# Antibody Fv design review: a ubiquitin-like domain

The target is a ubiquitin-like domain-containing protein from Saccharomycetales.

Target sequence: MQLNLKSLTGANIKIEVEPKDTPADIKEMVQQKEGIPPEQQKLIWDGKQMDDNKTIEEYKISAGATLHLVLALRGGC

Starting Fv: VH: EVKLVESGGGLVQPGGSLSLSCAASGFKLRIAVMTWVRQPPGKALEWLALINDKQDGETTEYSASVKGRFTISRDNSQSILYLQMNALRAEDSATYYCTRMRQKDNFIDYWGQGTTLTVSS VL: DIQMTQSPASLSVSVGETVTITCRATKNINKYLAWYQQKQGRSPQLLVYAADNLGDGVPSRFSGSGSGTQFSLRINSLQSEDFGNYYCQHTLYPPYTFGGGTKLEIK

All structures and binding effects described here come from computational prediction, and none from laboratory measurement.

## The heavy-chain loops and the target's acidic residues

The first candidate, H:K28N, is likely a setback for predicted binding. (H: and L: mark the binder's heavy and light chains, each numbered sequentially; target residues have no prefix.) In CDR-H1, H:K28 forms salt bridges with D21 in a target loop and D25 in a helix, and it also rests against D25. Asparagine is shorter and neutral, so it probably cannot serve both carboxylates. The variant has no reliably placed complex, and the starting design remains the parent sequence.

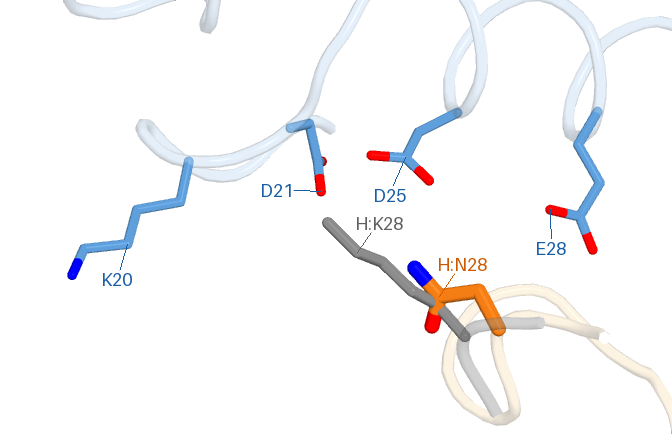
H:K28N near target K20, D21, D25 and E28, with the old side chain in gray, the new one in orange and target residues in blue. Here and below, any dashes link polar atoms that lie close in one sampled model; a bond that most other predictions lack is treated as absent in the text.

Together, H:R100K and H:K104R may render the binder far less potent than the parent sequence, by prediction. Both sites are in CDR-H3. H:R100 pairs with E28 on the helix, while H:K104 makes a main-chain hydrogen bond with Q32 and lies against E34 and G35. The substitutions preserve charge, yet the model finds no dependable binding mode. Side-chain shape therefore seems to matter at one or both sites, and the pair is dropped.

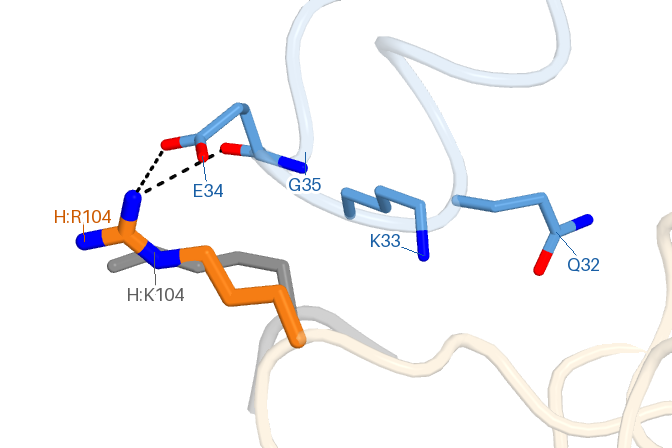
H:K104R with target Q32, K33, E34 and G35.

In simulations of the complex, the H:D109E variant is predicted to bind more favorably than the parent sequence. The CDR-H3 aspartate only grazes Q32, whereas glutamate hydrogen-bonds to it. The extra methylene plausibly brings the same acidic group within reach of the glutamine amide. Nearby, H:Q103 still bonds to Q32 through its own backbone, though no longer main chain to main chain. This candidate becomes the parent sequence.

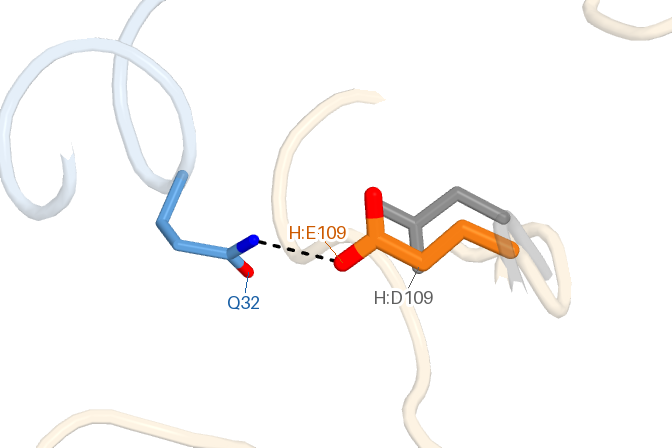
H:D109E with target Q32.

Combining H:R30S with H:D56S is likely a major setback for modelled binding. H:R30, in CDR-H1, lies against E18 and forms salt bridges with both E18 and D21. H:D56, in CDR-H2, only brushes K33. With two serines, no trustworthy pose emerges. The arginine has more contacts to lose and is the likelier cause, but this candidate cannot separate the two, and neither is kept.

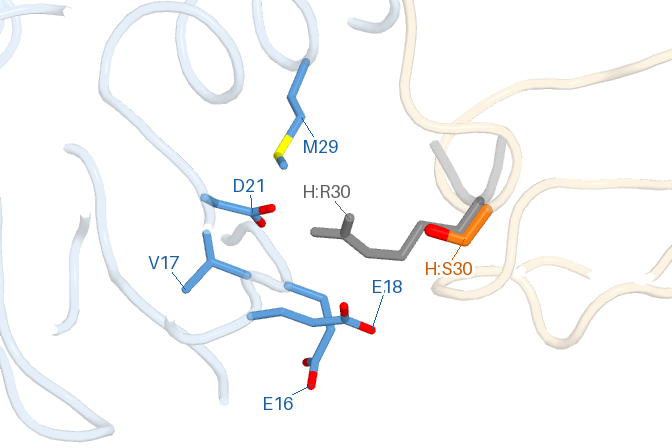
H:R30S laid onto the earlier design's pose, with target E16, V17, E18, D21 and M29.

## The margins of the interface

H:M101Q may leave the binder about as potent as the parent sequence in the predictions. Methionine and glutamine both make only glancing contact with Q32 from this CDR-H3 position. The polar amide finds no hydrogen-bond partner on the target, and there is little packing to lose. Methionine stays.

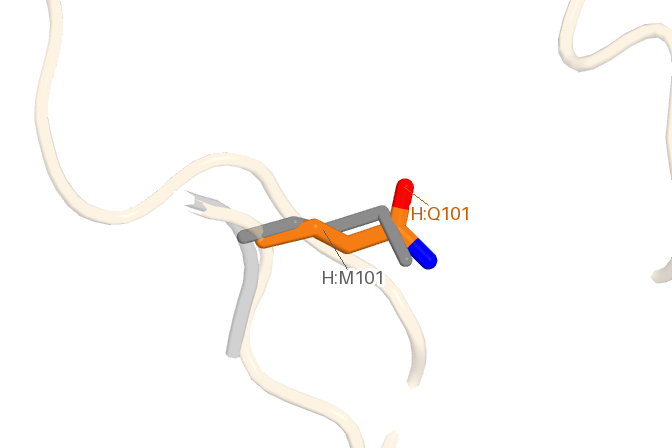
H:M101Q, with no target residue near enough to draw.

In simulations, the L:D52S variant is predicted to bind about as favorably as the parent sequence. Neither aspartate nor serine makes a lasting target contact from this CDR-L2 site, which is consistent with its charge mattering little. The substitution is not carried forward.

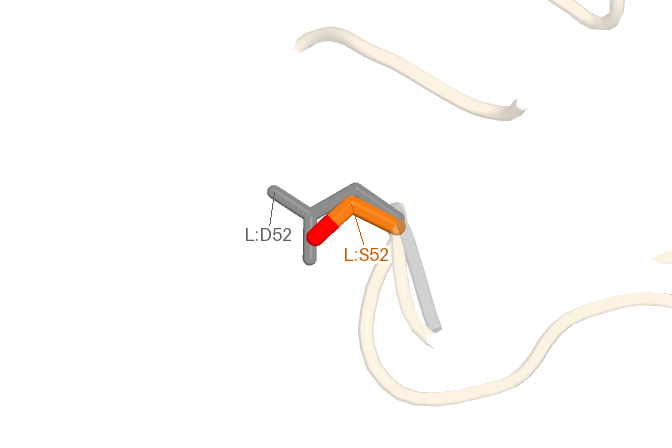
L:D52S, with no target residue near enough to draw.

## CDR-H1 and CDR-H3 along the helix

H:K28W is likely a large setback for predicted affinity. Tryptophan gives up the salt bridges to D21 and D25, lies against D25, E28 and M29, and hydrogen-bonds to Q32 through its backbone. Its neighbors rearrange as well. H:F27 meets Q32, H:R30 bonds to the E16 backbone, and H:I31 trades E28 for E16, while H:Q55 loses both its hydrogen bond and its packing with E16. The new contacts apparently do not repay the lost charge pairing and the disturbed fit. As with asparagine, a neutral residue seems to serve this acidic patch poorly, so lysine stays.

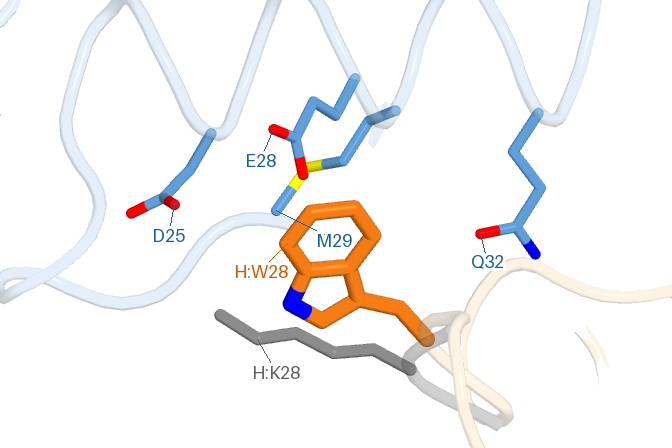
H:K28W, with the old binder laid onto the new pose, beside target D25, E28, M29 and Q32.

H:R102Q may render the binder less potent than the parent sequence, according to the model. The CDR-H3 arginine lies along Q31 and Q32, and glutamine instead hydrogen-bonds to their backbones. H:Q103 returns to its main-chain pairing with Q32 and gains packing on K33, but H:K104 loses its own main-chain bond to Q32 and its contact with G35. The long arginine may help hold the loop in position at this end of the helix, and it is retained.

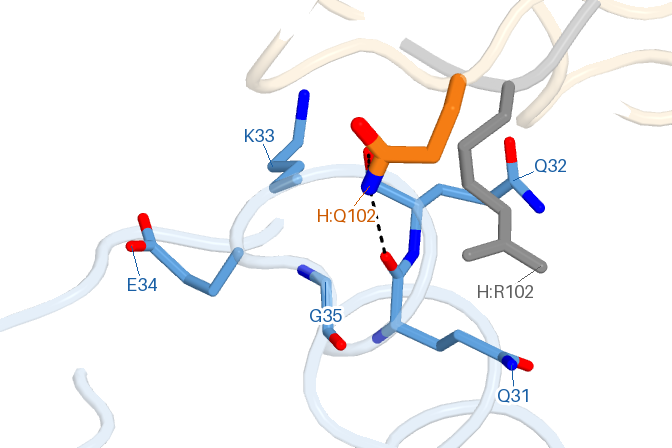
H:R102Q with target Q31, Q32, K33, E34 and G35.

In simulations, the variant carrying H:K28Q and H:D56V is predicted to bind far less favorably than the parent sequence. Glutamine cannot reproduce the salt bridges from H:K28 to D21 and D25, and valine removes a carboxylate that sits loosely by K33. The complex is too uncertain to show new contacts. The result fits the other neutral replacements of H:K28, although valine may share the blame, and both substitutions are discarded.

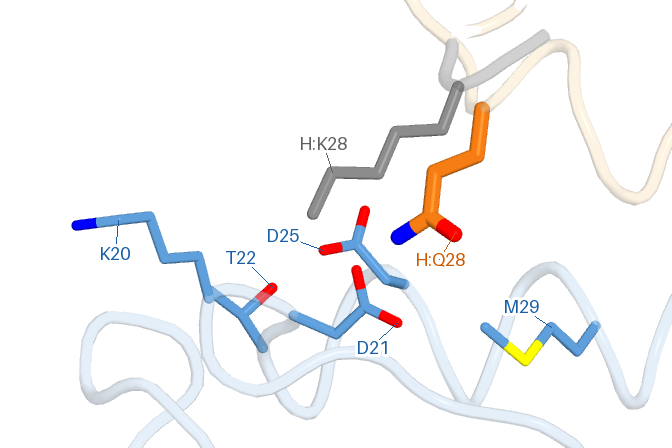
H:K28Q laid onto the earlier design's pose, with target K20, D21, T22, D25 and M29.

H:K104N is likely a severe setback for computed binding. Asparagine keeps the main-chain bond with Q32 and the packing on E34 and G35, and it adds contact with K33. H:D56 also gains a salt bridge to K33, and H:Q103 reverts to main-chain pairing with Q32. These contacts do not explain the decline. Losing a positive charge near E34 is one possibility, though the lysine shows no salt bridge there. The parent sequence is unchanged.

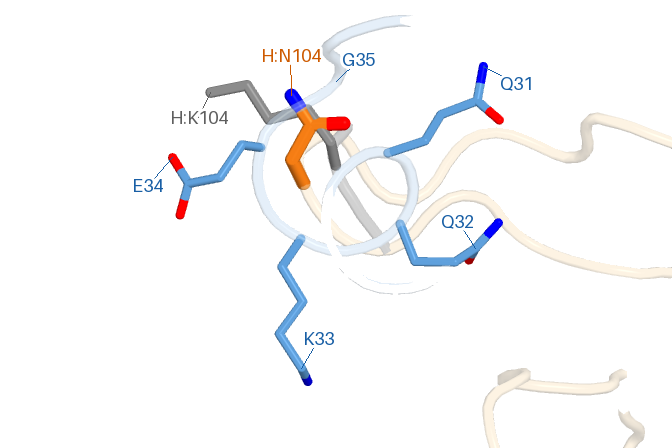
H:K104N with target Q31, Q32, K33, E34 and G35.

## CDR-H1 and CDR-H2 between strand and helix

Pairing H:R30T with H:Q55K may render the binder much less potent than the parent sequence, as modelled. Threonine lacks the charge and reach with which H:R30 engages E18 and D21. In CDR-H2, H:Q55 hydrogen-bonds to the strand backbone at K14 and E16 and rests on I15 and E16. Lysine can donate hydrogen bonds but cannot accept them as an amide does. No credible pose results, either substitution could be responsible, and the pair is dropped.

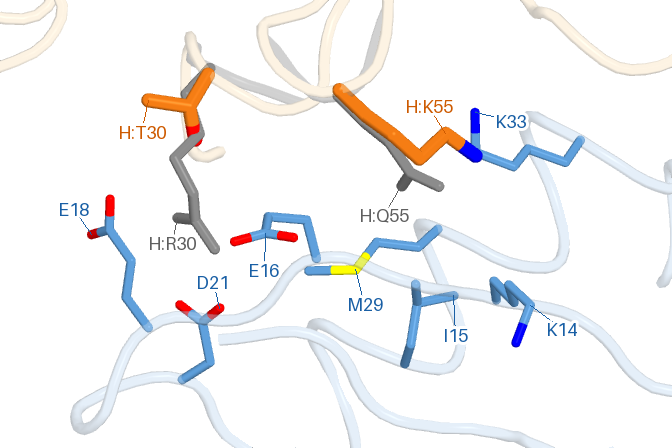
H:Q55K and H:R30T laid onto the earlier design's pose, with target K14, I15, E16, E18, D21, M29 and K33.

In simulations, the H:I31V variant is predicted to bind far less favorably than the parent sequence. The CDR-H1 isoleucine sits against E28 and M29, providing a nonpolar contact in a largely polar interface. Valine is only one carbon smaller, yet the model can no longer place the binder with confidence. This suggests that the fit against the helix needs the full length of isoleucine, which stays.

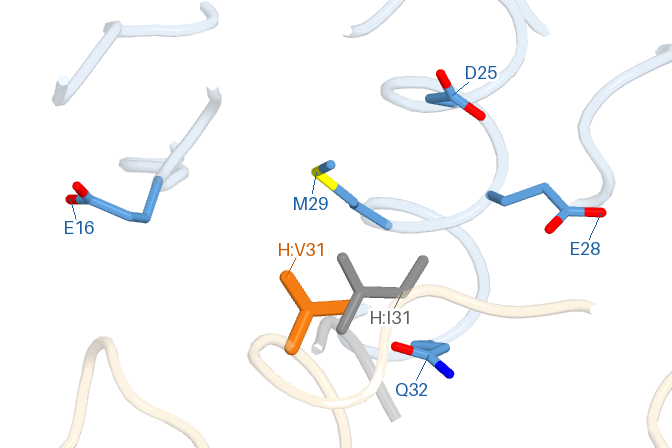
H:I31V with target E16, D25, E28, M29 and Q32.

H:R30T on its own is likely a major setback for predicted binding. The arginine that bridges E18 and D21 is gone, and again no reliable complex forms. This substitution is thus enough to account for the decline seen alongside H:Q55K, whose own effect remains unknown. It also strengthens the suspicion against H:R30S, another short, neutral replacement. Arginine is kept.

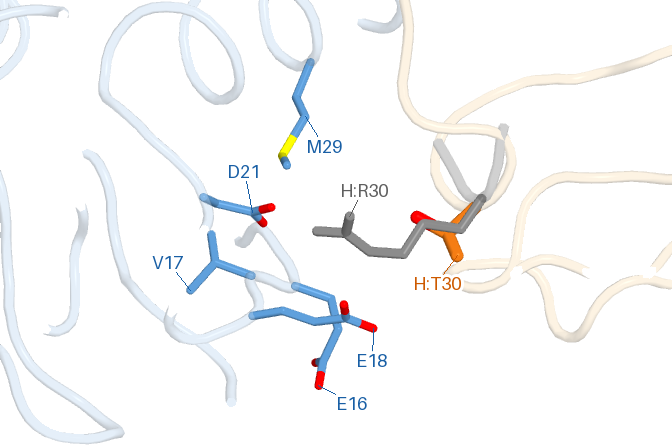
H:R30T laid onto the earlier design's pose, with target E16, V17, E18, D21 and M29.

## Loop positions behind the contact surface

H:V33A may render the binder more potent than the parent sequence, by prediction. Neither valine nor alanine touches the target consistently from this CDR-H1 position, so contacts do not explain the gain. A smaller side chain might let the neighboring loops settle more easily. The candidate becomes the parent sequence and carries H:D109E with it.

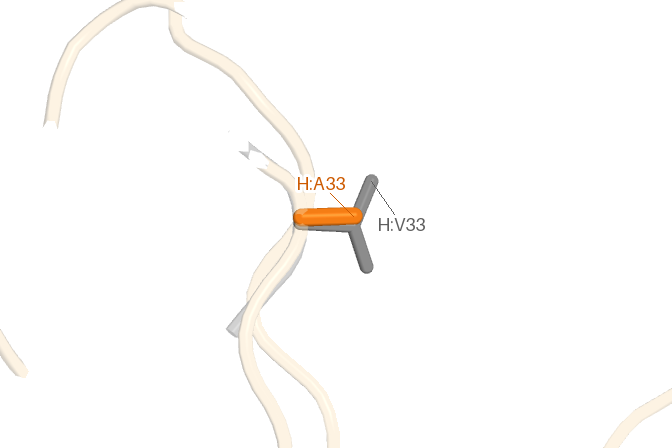
H:V33A, with no target residue near enough to draw.

In simulations, the variant with H:D105N and L:Y32D is predicted to bind more favorably than the parent sequence. Neither the CDR-H3 site nor the CDR-L1 site holds a steady target contact before or after, but H:K104 gains packing on K33. The pair moves a negative charge from the heavy chain to the light chain, which could adjust how CDR-H3 sits. Neither substitution can be credited alone, and both are kept.

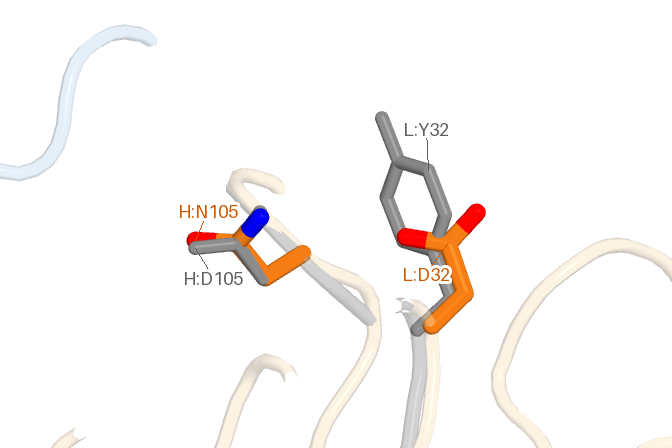
H:D105N and L:Y32D, with no target residue near enough to draw.

## The resulting Fv

The best design carries H:V33A, H:D105N, H:D109E and L:Y32D. It is predicted to bind far better than the starting Fv, with moderate confidence in the modelled interface.

Final Fv: VH: EVKLVESGGGLVQPGGSLSLSCAASGFKLRIAAMTWVRQPPGKALEWLALINDKQDGETTEYSASVKGRFTISRDNSQSILYLQMNALRAEDSATYYCTRMRQKNNFIEYWGQGTTLTVSS VL: DIQMTQSPASLSVSVGETVTITCRATKNINKDLAWYQQKQGRSPQLLVYAADNLGDGVPSRFSGSGSGTQFSLRINSLQSEDFGNYYCQHTLYPPYTFGGGTKLEIK

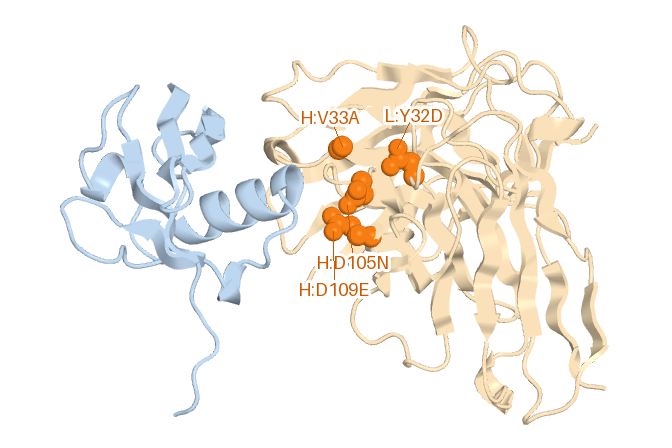
The final complex, with the target in pale blue, the binder in pale orange and side chains that differ from the start as orange spheres.

## What the target wants from a binder

The predictions favor a heavy-chain interface with long, basic side chains facing the target's acidic residues: H:K28 at D21 and D25, and H:R30 at E18 and D21. Beside them, H:I31 supplies close nonpolar packing on E28 and M29 of the helix. Around Q31 to G35, the model prefers H:R102 and H:K104 to neutral amides, and it prefers glutamate at H:109, which reaches Q32.

The final pose also relies on H:R100 pairing with E28, H:D53 with K33, H:Q55 with the strand backbone and H:Q103 with Q32 and K33, though none of these is tested alone. Away from the target, the predictions favor alanine at H:33 and the combination of H:N105 and L:D32, while the substitutions tried at H:101 and L:52 make little difference.

The predictions argue against neutralizing the basic contact residues, shortening H:I31 or putting a bulky aromatic at H:28. Charge-preserving swaps are not automatically safe, and new contacts can accompany weaker predicted binding.